Q: The target is the bacterial small ribosomal subunit protein uS8: MSRTDPIADFITVLRNGVRAGRTEVTFPHSRMNESIARLLGREGFIERVEVTNQPGKRRFRRKWLRVHLRYFDELRRDSPLSHIGRVSKPGLRVYRGHKELPPVRGGSGVRIVSTSQGVITDIEARRRGIGGEVLVEVW

The starting design is a 77-residue minibinder: EEEEEKDGIKIRYKEEGGEYKLEVEMPEELAKKLEEELPDYFEKKDGKIKLKQIEDPDPAFYFRQALFALRAFLKRQ

The two are predicted to dock like this:
């Protein structure tokens, strides 16, 4: 359990969900994890993400991320989300300039980077000529 | 440059300067089937199956979707 790294916890839930062939997974909402999930959707690694309230909880309404996972086949054995890994960690932050973001896996993957202009892919960061904190790598 | 190989099929791809290239070597009958099923992404050129070079506002996404579609096609075989 990571009490200090909800990004790492979230991507572990995504990885385990794909490995188990789940149609969807849920995780407590945060703006950062929502941004990560929306980028994963825009880049084609998951189907989509939704922000929902959990039904039946009236005193403590919590927002949740509901992530719809994507697969190549109806048996859900293979997913575009082959790998997702944590890069920058609370105990060891990783910052890169735009020239220090070489293509992930020959251009087939992306890094998700937190920048002064928001959370964007390394592809967009290179295009804009800016760097930032490298949060995750996916391919 | 990445290369994937399985069962006599080779997939090579790379990104350079914002351009994405993807080439596939596969048996002729499978190549014809690929062109019939995914004509929006692939064409035969110079004896190989290649990613169509098009002007797209998001070339990385276009390339990645083509690669995903190719992998899905191969899984169905």
């Amino acid at each position: 359990m990571s009490r200090t790294d909800p990004i790492a916890d979230f991507i572990t839930v995504l990885r385990n969900g794909v490995r188990a062939g789940r149609t969807e997974v849920t995780f407590p909402h945060s703006r950062m994890n929502e941004s990560i999930a929306r980028l994963l959707g825009r880049e084609g690694f998951i189907e989509r993400v939704e922000v929902t309230n959990q039904p039946g909880k009236r005193r403590f309404r919590r927002k949740w991320l509901r992530v719809h996972l994507r697969y190549f086949d109806e048996l859900r054995r293979d997913s575009p989300l082959s790998h997702i890994g944590r890069v920058s960690k609370p105990g060891l932050r990783v910052y890169r300039g735009h020239k220090e973001l070489p293509p992930v896996r020959g251009g087939s993957g992306v890094r998700i980077v937190s920048t002064s202009q928001g959370v964007i892919t390394d592809i967009e960061a290179r295009r804009r000529g800016i760097g930032g904190e490298v949060l995750v790598e996916v391919w | 440059e990445e290369e994937e190989e399985k069962d006599g099929i080779k997939i090579r791809y790379k990104e350079e300067g914002g351009e994405y290239k993807l080439e596939v070597e596969m048996p002729e009958e499978l190549a014809k089937k690929l062109e019939e099923e995914l004509p929006d992404y692939f064409e035969k050129k110079d004896g190989k199956i290649k990613l169509k070079q098009i002007e797209d506002p998001d070339p990385a996404f276009y390339f990645r979707q083509a690669l995903f579609a190719l992998r899905a096609f191969l899984k169905r075989q």

How does it sit on the target?

A: The structures and binding effects described here all come from computer prediction, not laboratory measurement. On the binder's second helix, Arg64 forms a salt bridge with target Glu43, hydrogen bonds to its backbone and rests against target Phe45. Binder Phe68 nestles among target Gly44, Phe45, Phe72 and Pro80. The binder's strands meet the target loop running from Arg105 to Ser108.

Q: How does the variant with binder tyrosine 13 to serine compare with this parent sequence?

A: It is predicted to bind more weakly. Tyr13, on the second strand, lies against target Gly106 and Ser108, whereas serine makes no lasting contact. Binder Glu15 also loses its backbone hydrogen bond to target Gly106, suggesting a looser hold on that loop.

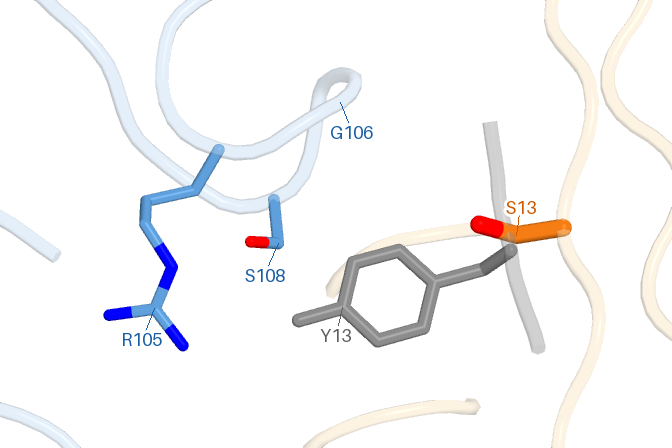
Tyrosine 13 to serine, with the old side chain gray, the new one orange, and target Arg105, Gly106 and Ser108 blue. Only one of the repeated predictions is pictured each time, with dashes for its possible hydrogen bonds; the text counts only contacts that most of the models share.

Q: True or false: with glutamate 2 to phenylalanine and lysine 14 to serine, the binder no longer binds as well.

A: False; predicted binding is about the same. Either residue at position 2, on the first strand, leans on target Arg105, and position 14 only grazes target Gly106 before and after.

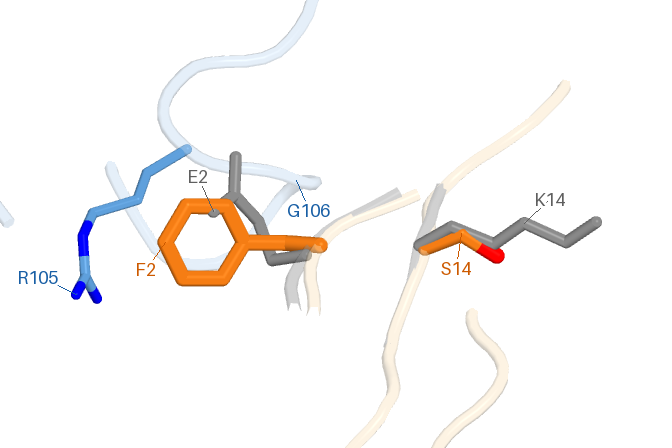
Glutamate 2 to phenylalanine and lysine 14 to serine, with target Arg105 and Gly106.

Q: Is the binder improved by glutamate 15 to leucine with arginine 64 to lysine?

A: It appears not; modelled binding worsens. Lys64 keeps the salt bridge to target Glu43 but loses the hydrogen bond to its backbone and the contact with target Phe45. Leu15 touches target Ser108 instead of bonding to Gly106, and the binder shifts. Lysine may be a poor substitute for arginine's broad, flat tip, though either mutation could be responsible.

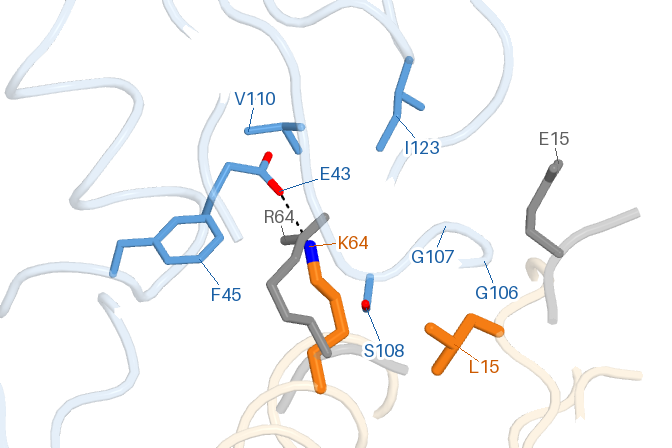
Arginine 64 to lysine and glutamate 15 to leucine, with target residues including Glu43, Phe45, Gly106 and Ser108.

Q: Is binding diminished with glutamate 2 to phenylalanine and arginine 71 to methionine?

A: No, it is predicted to stay about level. Binder Arg71 sits near the like charge of target Arg105, while Met71 lies against target Phe72. Position 2 still touches target Arg105. Elsewhere, a hydrogen bond to target Ser108 appears and one to Gly106 disappears.

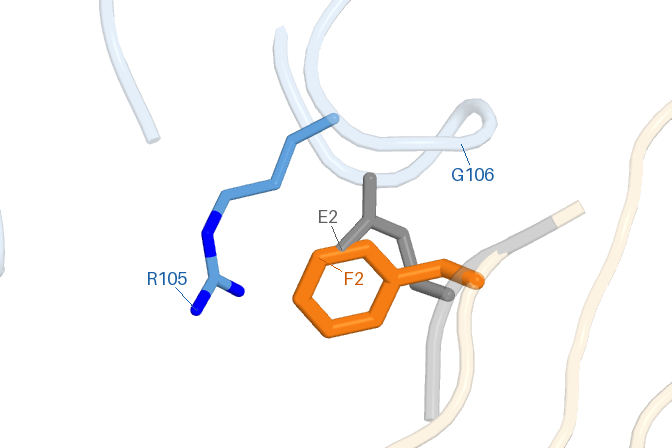
Glutamate 2 to phenylalanine, with target Arg105 and Gly106.

Q: Would leucine 67 to lysine make binding worse or better?

A: Far worse, in the prediction. Leu67, on the second helix, only brushes target Ser108, yet with lysine the binder cannot be placed reliably. That slight contact does not explain the loss; perhaps a charge is costly so near the interface.

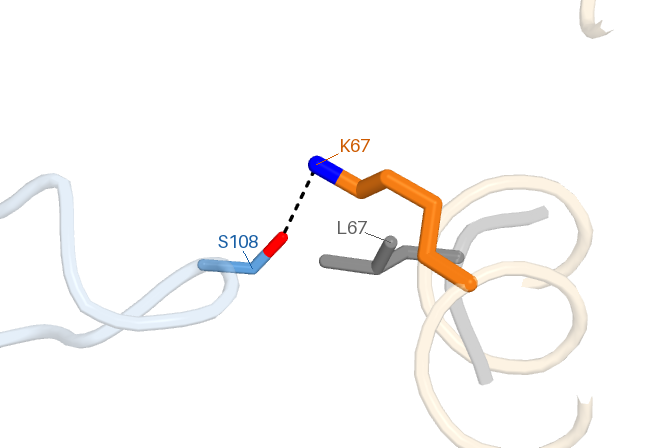
Leucine 67 to lysine, with target Ser108.

Q: How does the variant with alanine 72 to glycine and phenylalanine 73 to leucine bind?

A: Much as the parent sequence does, by computation. Removing the methyl group at binder position 72 lessens its contact with target Phe72, and neither residue at 73 engages the target steadily.

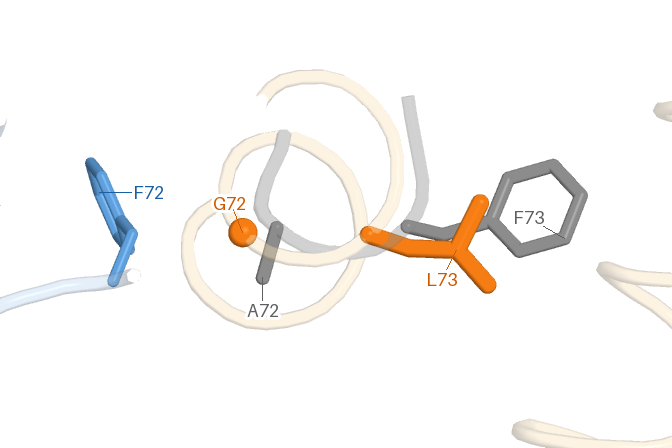
Alanine 72 to glycine and phenylalanine 73 to leucine, with target Phe72.

Q: True or false: arginine 64 to leucine weakens binding.

A: True, it is predicted to bind far less well. No dependable bound arrangement emerges. Leucine can supply neither the salt bridge nor the hydrogen bond to target Glu43, which suggests that Arg64 is an anchor.

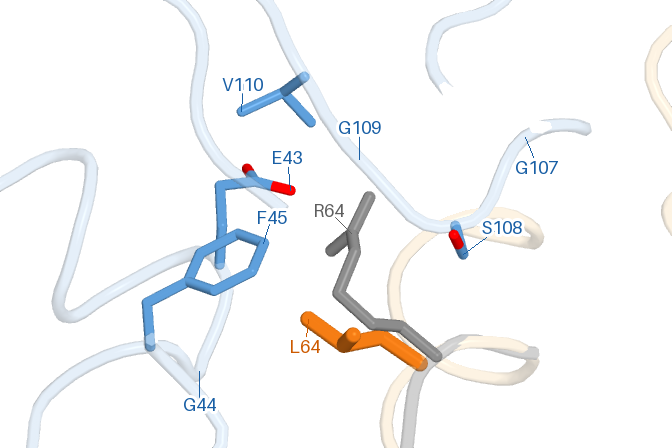
Arginine 64 to leucine, overlaid on the parent's pose, with target residues including Glu43, Gly44 and Phe45.

Q: Is the binder improved by tyrosine 13 to threonine, phenylalanine 61 to valine and phenylalanine 63 to methionine?

A: It appears not; computed binding weakens. Thr13 only skims the target loop, and Val61 gives up most of the phenyl ring's contact with target Arg42 and Glu43. Met63 still covers target Gly107 and Ser108. The lost packing may outweigh a new salt bridge from binder Arg71 to target Asp78.

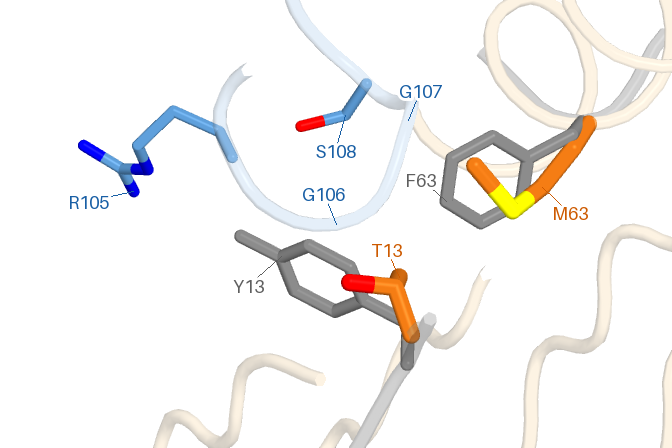
Phenylalanine 63 to methionine and tyrosine 13 to threonine, with target Arg105 through Ser108.

Q: Is binding diminished by glutamate 15 to glutamine, alanine 60 to leucine, phenylalanine 63 to glutamine and leucine 67 to methionine together?

A: Yes, predicted binding is greatly diminished. In the parent sequence, Glu15 bonds to target Gly106, Ala60 meets target Ile123, and Phe63 and Leu67 face target Ser108. The variant has no trustworthy placement. Crowding at 60 or polarity at 63 could contribute, but neither is isolated.

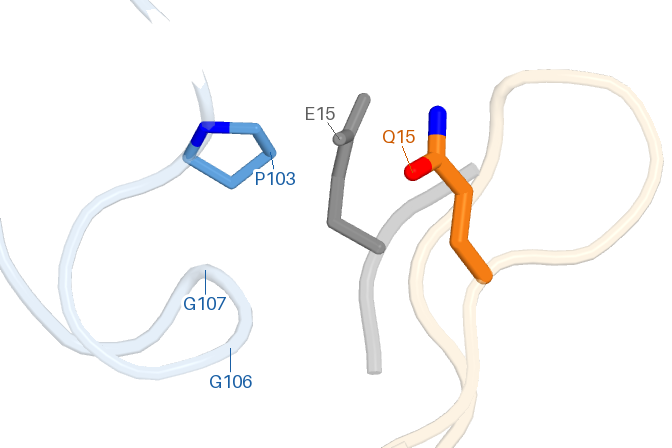
Glutamate 15 to glutamine, overlaid on the parent's pose, with target Pro103, Gly106 and Gly107.

Q: Would glutamate 2 to asparagine, leucine 67 to asparagine and alanine 72 to leucine make it worse or better?

A: Much worse, as modelled. The original residues lie by target Arg105, Ser108 and Phe72, respectively, and where the variant sits is uncertain. A polar replacement for binder Leu67 is again a suspect, although the other mutations may matter.

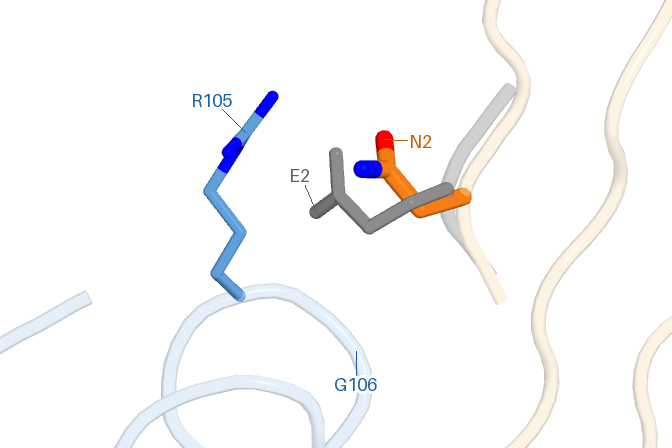
Glutamate 2 to asparagine, overlaid on the parent's pose, with target Arg105 and Gly106.

Q: How does phenylalanine 61 to tyrosine with phenylalanine 68 to glutamine compare with the parent sequence?

A: It is expected to bind far more weakly. Of the target patch around binder Phe68, glutamine reaches only Phe72, and binder Arg64 loses target Phe45. Tyr61 stays on target Glu43, trading Arg42 for Gly44. Removing the ring from a hydrophobic patch seems the likelier cause, but the mutations come together.

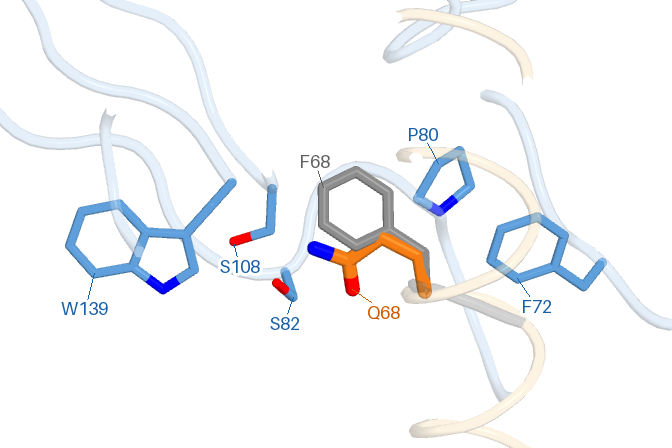
Phenylalanine 68 to glutamine, with the old binder overlaid on the new pose and target residues including Phe72 and Pro80.

Q: True or false: binding suffers with lysine 14 to serine, phenylalanine 61 to leucine, arginine 71 to methionine and alanine 72 to glycine.

A: False; it is predicted to bind better, and this becomes the parent sequence. Leu61 keeps contact with target Glu43 but not Arg42. Met71 meets target Phe72 and removes a positive charge near target Arg105, while Ser14 and Gly72 hardly reach the target. Only Leu61 is absent from the earlier neutral variants, but the gain may need the combination.

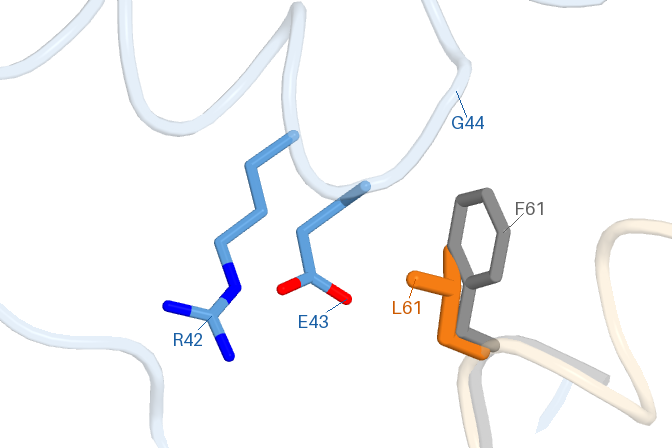
Phenylalanine 61 to leucine, with target Arg42, Glu43 and Gly44.

Q: Is this binder improved by glutamate 2 to phenylalanine and tyrosine 13 to threonine?

A: It appears so in the prediction, and both are carried forward. Thr13 gives up target Ser108, keeps Gly106 and hydrogen bonds to the backbone of Arg105, against which binder Phe2 rests. Binder Ser14 gains a backbone hydrogen bond with target Gly106. Both mutations appear earlier in variants that bring no gain, so their value probably depends on the surrounding sequence.

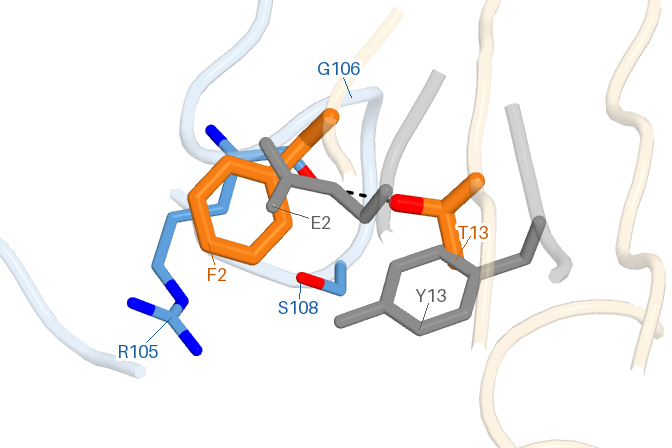
Tyrosine 13 to threonine and glutamate 2 to phenylalanine, with target Arg105, Gly106 and Ser108.

Q: Is binding diminished with phenylalanine 2 to methionine and glutamate 15 to tyrosine?

A: Yes, sharply, according to the prediction. Met2 still touches target Arg105 and Tyr15 still touches target Pro103, but the hydrogen bonds from binder positions 13, 14 and 15 to that loop vanish. Bulky tyrosine may disturb the pairing, though Met2 cannot be excluded.

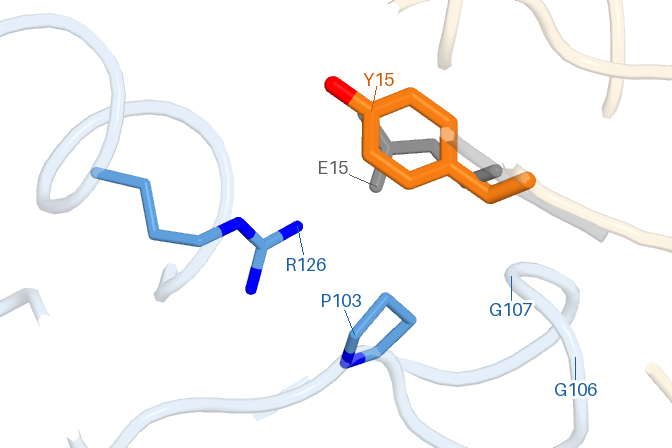
Glutamate 15 to tyrosine, with target Pro103, Gly106, Gly107 and Arg126.

Q: Would lysine 75 to alanine make binding worse or better?

A: Better, as computed, so Ala75 joins the parent sequence. Lys75, on the second helix, forms a salt bridge with target Asp78, whereas alanine just grazes target Phe72 and Asp78. The contacts do not explain the gain; alanine's preference for helices might contribute.

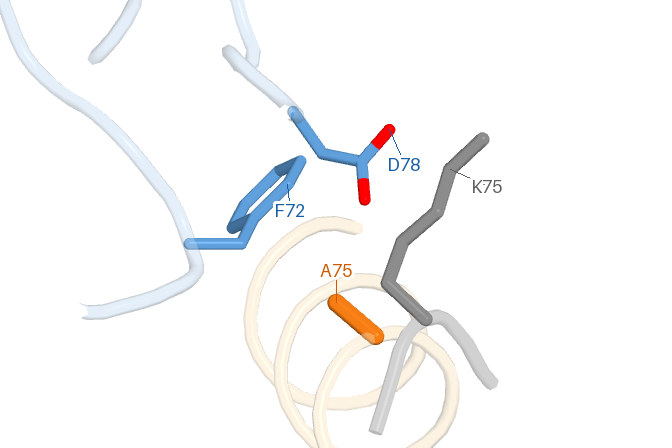
Lysine 75 to alanine, with target Phe72 and Asp78.

Q: How does the variant with isoleucine 9 to serine, tyrosine 41 to phenylalanine and phenylalanine 63 to methionine bind?

A: It is predicted to bind more tightly than the parent sequence, and all three are kept. Positions 9, in a strand, and 41, in a loop, have no stable target contact before or after. Met63 takes over the ring's contact with target Gly107 and Ser108. Binder Lys6 gains a salt bridge to target Asp78, so the benefit may be indirect.

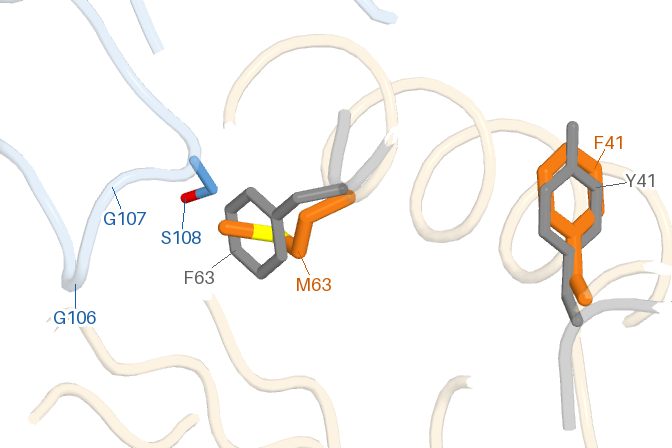
Phenylalanine 63 to methionine and tyrosine 41 to phenylalanine, with target Gly106, Gly107 and Ser108.

Q: Which design is best overall?

A: That last variant, which has a confidently modelled interface and is predicted to bind far better than the start: EFEEEKDGSKIRTSEEGGEYKLEVEMPEELAKKLEEELPDFFEKKDGKIKLKQIEDPDPALYMRQALFALMGFLARQ

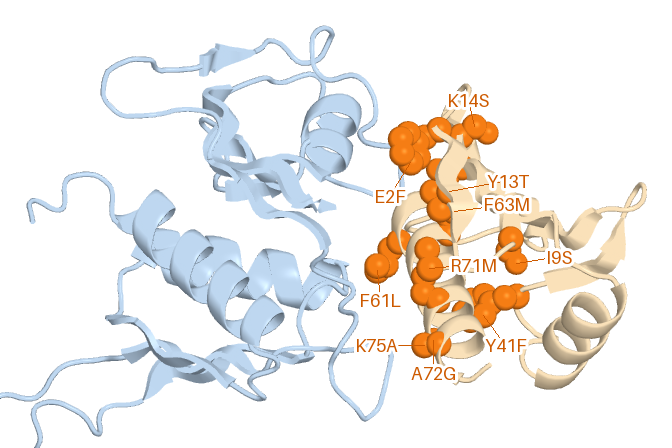
The final complex, with the target pale blue, the binder pale orange and side chains that differ from the start as orange spheres.

Q: What does this target want from a binder?

A: The predictions favor a helix with arginine at 64 to engage target Glu43, and probably phenylalanine at 68 for the patch around target Phe45, Phe72 and Pro80. Around these they favor nonpolar side chains: leucine at 61 and 67, methionine at 63 and 71, and alanine at 60 and 75. Of those neighbors, only 67 and 75 are examined alone.

They also favor a strand that hydrogen bonds to the backbone of target Arg105 and Gly106, here through binder Thr13 and Ser14. They argue against losing binder Arg64, putting charged or polar residues at 67, or making 68 polar. Replacing binder Glu15 also looks risky, since every variant that does so has weaker predicted binding, though always alongside other mutations.